Mutating a minibinder against a Variovorax DUF5329 protein

The target was a DUF5329 domain-containing protein from Variovorax, with this sequence: MASFRFLRAALLTLLLGASAVLAQATPSDAEDKLIDTLIQRVSKMSAMVFLRNGNEYNAADAAKHMQAKYDYFKKELATAEDFIERCASRSEMTGQAYKVKLNNGAVRDANEFLNSELRALRQQGKKSSG

Its site included a hydrophobic helix near the N-terminus, a helical surface bearing Lys69, Tyr72, Phe73, Glu76 and Arg86, strand residues Arg52 and Tyr57, and a loop containing Glu92 and Met93.

The binder was a helical design of 68 residues that started as: MSLEEILKEFKEFEDAYSDLRYEFRYEYKRAGSKRRKILLFIEFHKRFKKKKERFEKRIFRIFKRAAK

Modelled complex:
Amino acid sequence: MASFRFLRAALLTLLLGASAVLAQATPSDAEDKLIDTLIQRVSKMSAMVFLRNGNEYNAADAAKHMQAKYDYFKKELATAEDFIERCASRSEMTGQAYKVKLNNGAVRDANEFLNSELRALRQQGKKSSG
Amino acid sequence: MSLEEILKEFKEFEDAYSDLRYEFRYEYKRAGSKRRKILLFIEFHKRFKKKKERFEKRIFRIFKRAAK
């Protein structure tokens, strides 16, 4: 009799636990601000050309695309690194990596470029809080 | 160990499908003609099929290693 009631309670706990495992993470306010700052930095890089699926996009359009994708996936992301990987690294329609052409003509992976920018933002945050 | 590899492959496929569906929806809303919408769906189907085939191949590879 005690085993049966314990088994029912354990089964209900498993069902509630499975529901909790399906819950999506959302970035903290600090991570959300970092992602917003990163997108805004992109929007201001007027000499930068964003390369997606063989097409060129100016900085403003690239930032709008990043923002739209962030808004859509936000509840599945925990960190700014997750945002870059999920939203700003590659097209799943083509399998092609996103690229950026810098004002000096150099072409870099968007993933590598944005992670470099993010590292700079994280270091600025350490100095500011210090 | 083998179960963790399988679950990792499921997660990668689910994420790839979700990203593909998002990009389809994004482009569909911006398509200016019915012809563009049809071509977008054809490309979506082609990409989904490739993702499914990749997932199946990688899953079968895991089982083949475990059978050794």

All structures and effects described here were computed, and none was measured. Each mutant was made from and compared with the template, meaning the best binder up to that point.

Changing Glu23 to Asp, in the binder's first helix, was favored by the calculation. The starting design had no reliable placement on the target, whereas Asp23 formed a salt bridge with target Lys69, hydrogen bonded to the backbone of Glu92 and lay against Met93. The short carboxylate may suit this junction of helix and loop. This mutant became the template.

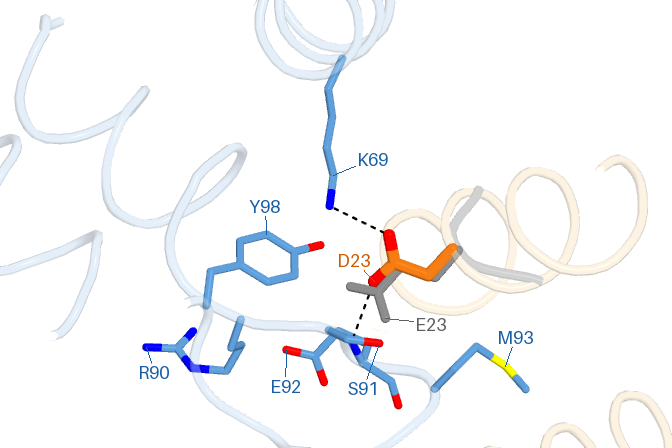
Glu23 to Asp, with the old side chain gray, the new one orange and target residues, including Lys69, Glu92 and Met93, blue. The close-ups each come from a single predicted structure, whose polar contacts are dashed; the text goes by what most predictions agree on, which may be fewer bonds.

Phe13 to Pro, Arg25 to Gln and Phe44 to Met were disfavored together, and the binder's placement became uncertain. Phe44, in the second helix, had rested on target Met93, Arg25 had grazed target Tyr72, and Phe13 had lacked a steady partner. Proline may have disrupted the first helix, but its effect was not isolated.

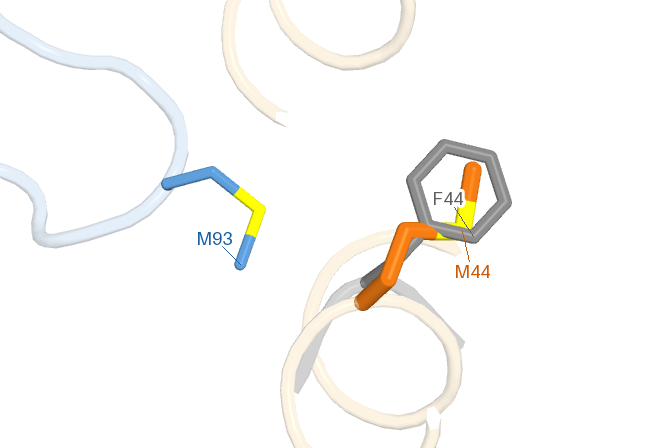
Phe44 to Met beside target Met93.

Arg30 to Met made little difference to the calculation. Arginine had leaned on target Tyr57 and methionine found no lasting contact, suggesting that this interaction contributed little. The template stayed.

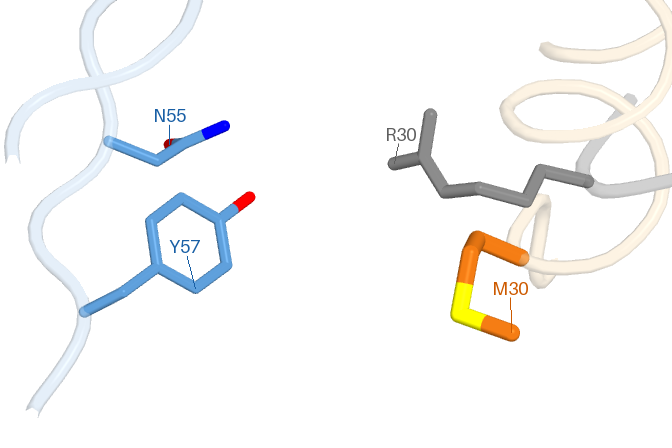
Arg30 to Met near target Asn55 and Tyr57.

A mutant combining Ser18 to Arg, Asp19 to Thr and Phe55 to Tyr was favored and became the template. Where serine had only brushed target Phe73 and Arg86, Arg18 reached target Glu76 for a salt bridge, despite the nearby positive charge of Arg86. Thr19 traded a salt bridge with target Arg86 for a hydrogen bond and packed against Glu92. Position 55 stayed off the interface. Binder Arg47 gained a salt bridge to target Glu92, while binder Arg21 lost its hydrogen bond to target Tyr72. The new charge pairs plausibly helped, though no single mutation could be credited.

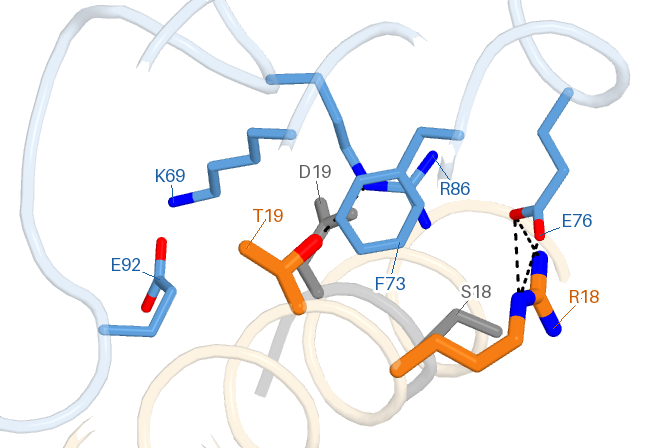
Asp19 to Thr and Ser18 to Arg with target Phe73, Glu76, Arg86 and Glu92.

Arg18 to Ile, Tyr26 to Ala and Lys51 to Arg were strongly disfavored, leaving no credible complex. In the template, Arg18 and Lys51 had paired with target Glu76 and Glu92, and Tyr26 had rested on target His65. Losing a charge and an aromatic ring together may have been too costly.

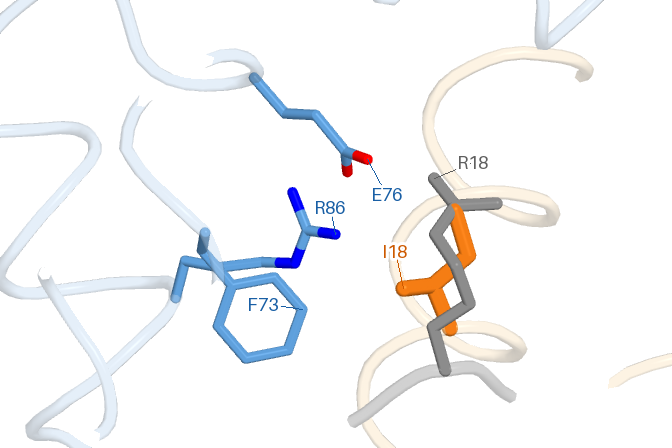
Arg18 to Ile near target Phe73, Glu76 and Arg86.

With Tyr22 to Gln, Glu27 to Gln and Glu43 to Gln, the design was heavily disfavored and could not be placed reliably. Tyr22 had nestled against target Lys69, Tyr72 and Phe73, Glu27 had skimmed target Asn53, and Glu43 had touched target Met93. Glutamine seemed a poor substitute for a ring on that aromatic patch, although any of the three might have contributed.

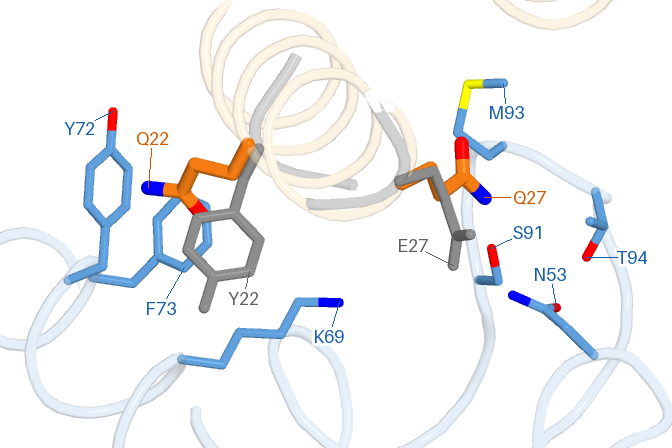
Tyr22 to Gln and Glu27 to Gln, overlaid on the template's pose, with target Asn53, Lys69, Tyr72 and Phe73.

Tyr22 to Ile, alone, was strongly disfavored by the calculation. The packing against target Lys69, Tyr72 and Phe73 gave way to an uncertain pose. Hydrophobicity was apparently not enough, and the patch probably needed the reach and flat face of a ring.

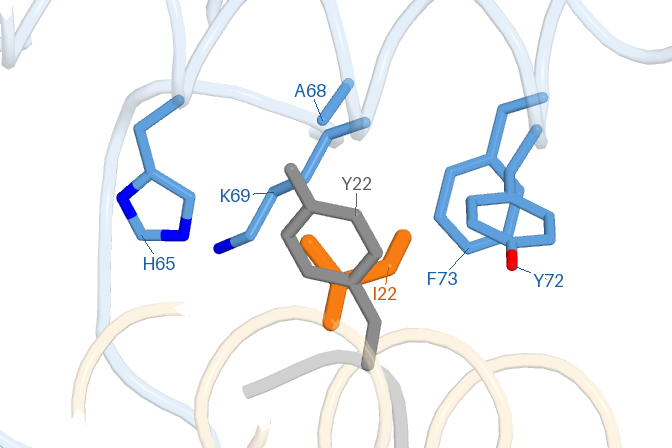
Tyr22 to Ile with target His65, Ala68, Lys69, Tyr72 and Phe73.

The combination of Lys11 to Asp, Arg18 to Gln and Leu20 to Gln was sharply disfavored, with no dependable pose. Lys11 had had no steady partner, but Arg18 had paired with target Glu76 and Leu20 had covered target Glu92 and Met93. Either the lost charge or added polarity against the loop could have been responsible.

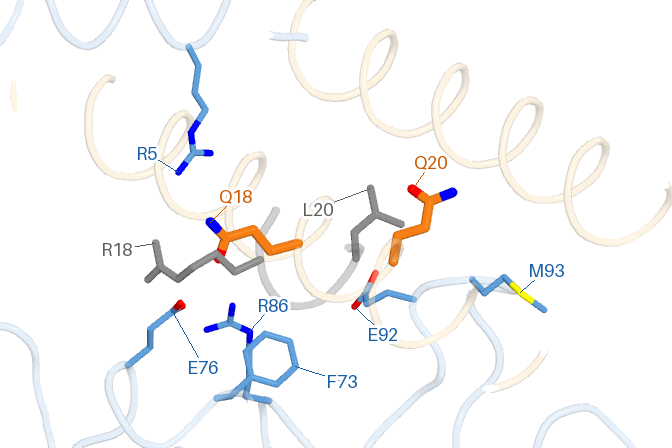
Arg18 to Gln and Leu20 to Gln with target Glu76, Arg86, Glu92 and Met93.

Phe63 to Ser, late in the second helix, was neither favored nor disfavored. Neither side chain made steady contact with the target, and the mutation was not kept.

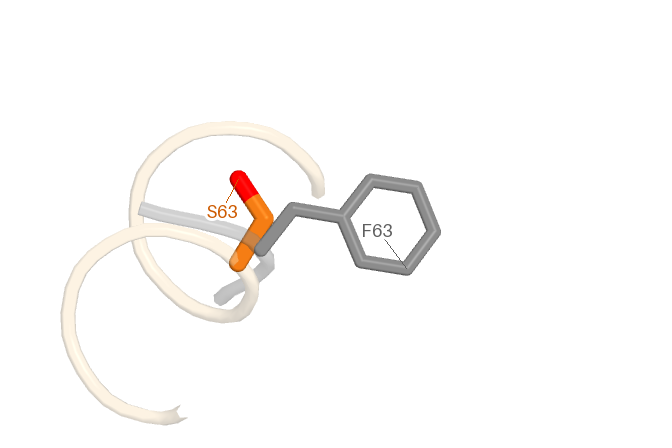
Phe63 to Ser, with no target residue close enough to draw.

Replacing Ile6 with Tyr left the calculation about where it was. Tyrosine brushed target Leu14 where isoleucine had held no steady contact, and binder Arg47 lost its salt bridge to target Glu92. The template was retained.

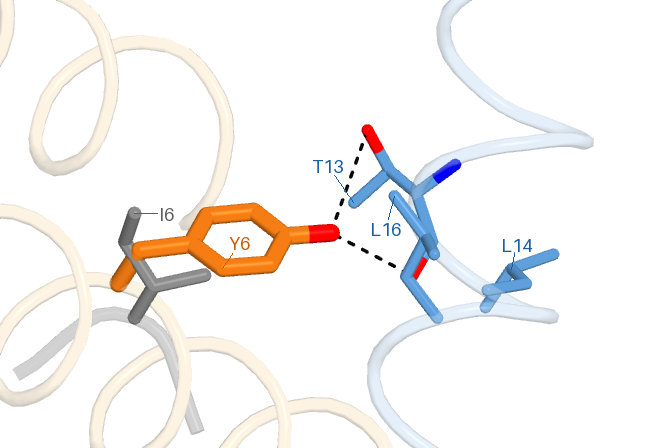
Ile6 to Tyr near target Thr13, Leu14 and Leu16.

Leu7 to Phe, Asp23 to Glu and Arg47 to Pro were disfavored as a set. Phe7 gained contact with target Ala20, while Glu23 kept the bridge to target Lys69 and added hydrogen bonds to the loop, as did binder Lys51. Pro47 still touched target Met93 but lost arginine's salt bridge and hydrogen bond to Glu92, and binder Phe24 and Glu43 came off Met93. Glutamate could evidently reach aspartate's partners, so the cost may have come from a shifted fit or from proline in the second helix.

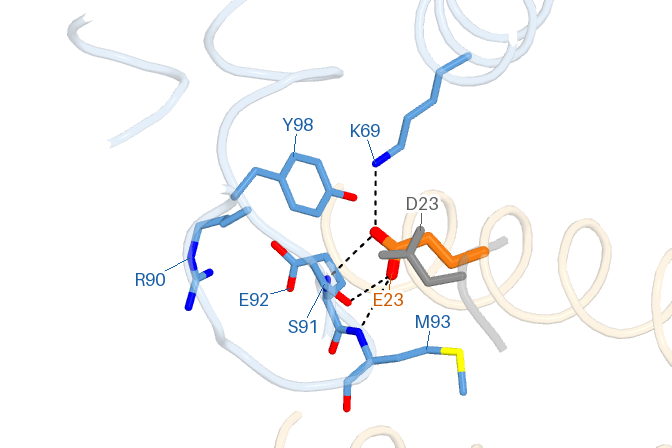
Asp23 to Glu with target Lys69, Ser91, Glu92 and Met93.

Arg25 to Leu came out neutral and was not carried forward. Neither residue engaged the target steadily in this template, which probably explained why the charge was dispensable.

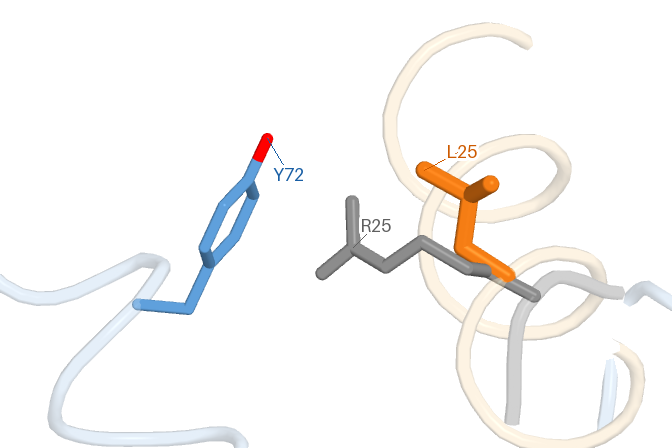
Arg25 to Leu near target Tyr72.

When Phe24 was changed to Pro, the calculation strongly disfavored the result. Phenylalanine had packed against target Met93, and the mutant had no trustworthy pose. Proline both removes the ring and breaks a helical hydrogen bond, so either could have mattered.

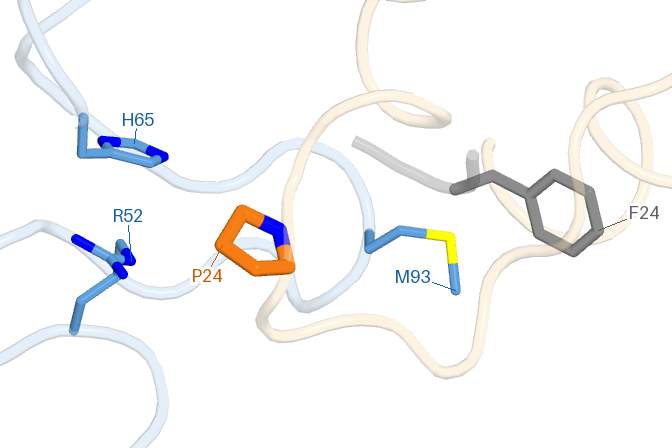
Phe24 to Pro, overlaid on the template's pose, with target Arg52, His65 and Met93.

Arg18 to Glu, Leu20 to Phe and Tyr26 to Leu were disfavored by a wide margin. Glu18 lost the bridge to target Glu76, now a like charge, and only grazed its neighbors. Phe20 preserved the contacts with target Glu92 and Met93, but Leu26 merely skimmed target Arg52 and His65, and binder Arg47 lost its polar links to target Glu92. Charge reversal was a plausible cause, though not tested alone.

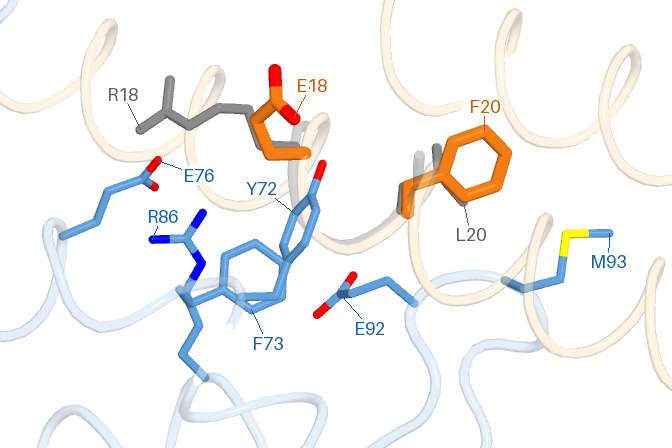
Arg18 to Glu and Leu20 to Phe with target Glu76, Arg86, Glu92 and Met93.

Leu20 to Ala, Glu27 to Leu and Phe63 to Ser produced no clear change, so the template stood. Ala20 kept target Glu92 but lost Met93, which Leu27 picked up, perhaps in compensation. Ser63 had no partner. Binder Lys11 met target Leu22, and binder Arg47 exchanged its salt bridge with target Glu92 for a hydrogen bond to the Met93 backbone.

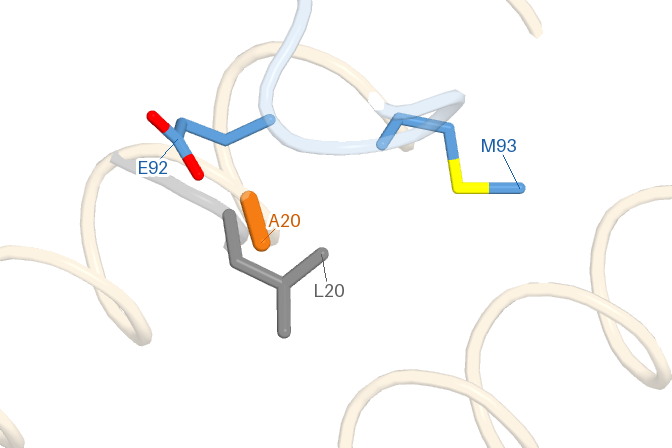
Leu20 to Ala beside target Glu92 and Met93.

On its own, Glu43 to Gln in the second helix was favored by the calculation and entered the template. Glutamine kept the packing against target Met93 and added a hydrogen bond to its backbone. An amide can donate such a bond where a carboxylate cannot, which likely explained the gain. It also suggested that this mutation had not been the problem in the earlier triple glutamine mutant.

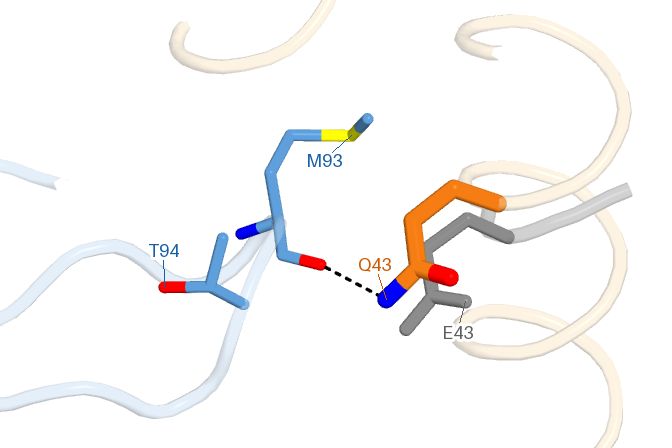
Glu43 to Gln beside target Met93 and Thr94.

Together, Glu14 to Ile, Glu27 to Asp and Phe60 to Leu were favored, and all were carried forward. Glu27 had only grazed target Asn53, whereas Asp27 formed a salt bridge with target Arg52. Ile14 gave up a faint contact with target Ala18, and position 60 remained unengaged. Binder Lys11 settled against target Val21, while binder Asp23 left target Met93. The new bridge was the most obvious explanation, but it was not isolated.

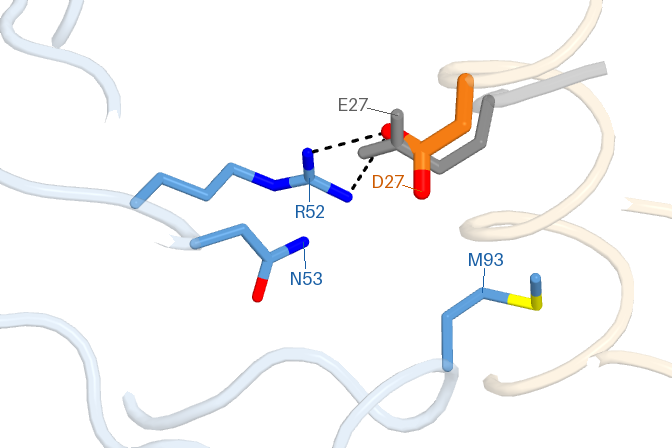
Glu27 to Asp with target Arg52, Asn53 and Met93.

A mutant carrying Ile14 to Thr, Thr19 to Val and Tyr26 to Ile was disfavored. Position 14 still had no partner. Val19 packed against target Phe73, Arg86 and Glu92 but lacked the hydroxyl to hydrogen bond with Arg86, and Ile26 lost tyrosine's contacts with target Arg52 and His65. Binder Phe10 and Lys11 lost packing on the target's N-terminal helix, while binder Arg30 bonded to target Tyr57 but approached the like charge of Arg52. Several losses may have added up.

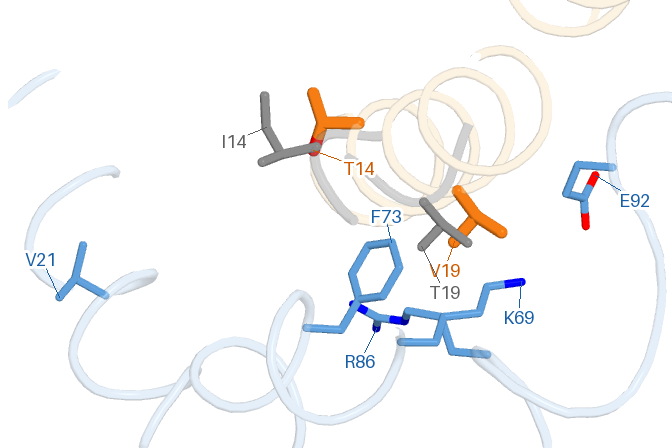
Thr19 to Val and Ile14 to Thr with target Val21, Phe73, Arg86 and Glu92.

The best design overall carried Ile14, Arg18, Thr19, Asp23, Asp27, Gln43, Tyr55 and Leu60. It was strongly favored over the start and had a confidently predicted interface. Its sequence was: MSLEEILKEFKEFIDAYRTLRYDFRYDYKRAGSKRRKILLFIQFHKRFKKKKERYEKRILRIFKRAAK

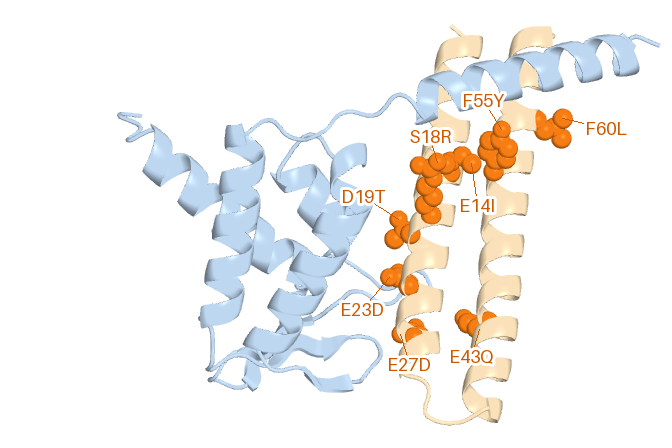
The final complex, with the target pale blue, the binder pale orange and side chains that differ from the start as orange spheres.

Against this target, the predictions favored a first helix with tyrosine at 22 on target Lys69, Tyr72 and Phe73, and aspartate at 23 linking Lys69 to the Glu92 backbone. Target Met93 was best surrounded by hydrophobic side chains at binder positions 20, 24, 40 and 44, with glutamine at 43 bonding to its backbone. On less direct evidence, they favored Arg18 opposite target Glu76, Thr19 beside target Arg86, Tyr26 on target His65, Asp27 opposite target Arg52, and Arg47 and Lys51 around target Glu92. Binder Ile6, Leu7, Phe10 and Lys11 covered the target's hydrophobic helix in the final model, while positions 25, 30 and 63 tolerated the single mutations tried. The predictions argued against proline within either helix, against losing the ring at 22, and against combinations that removed the positive charge at 18 or the tyrosine at 26.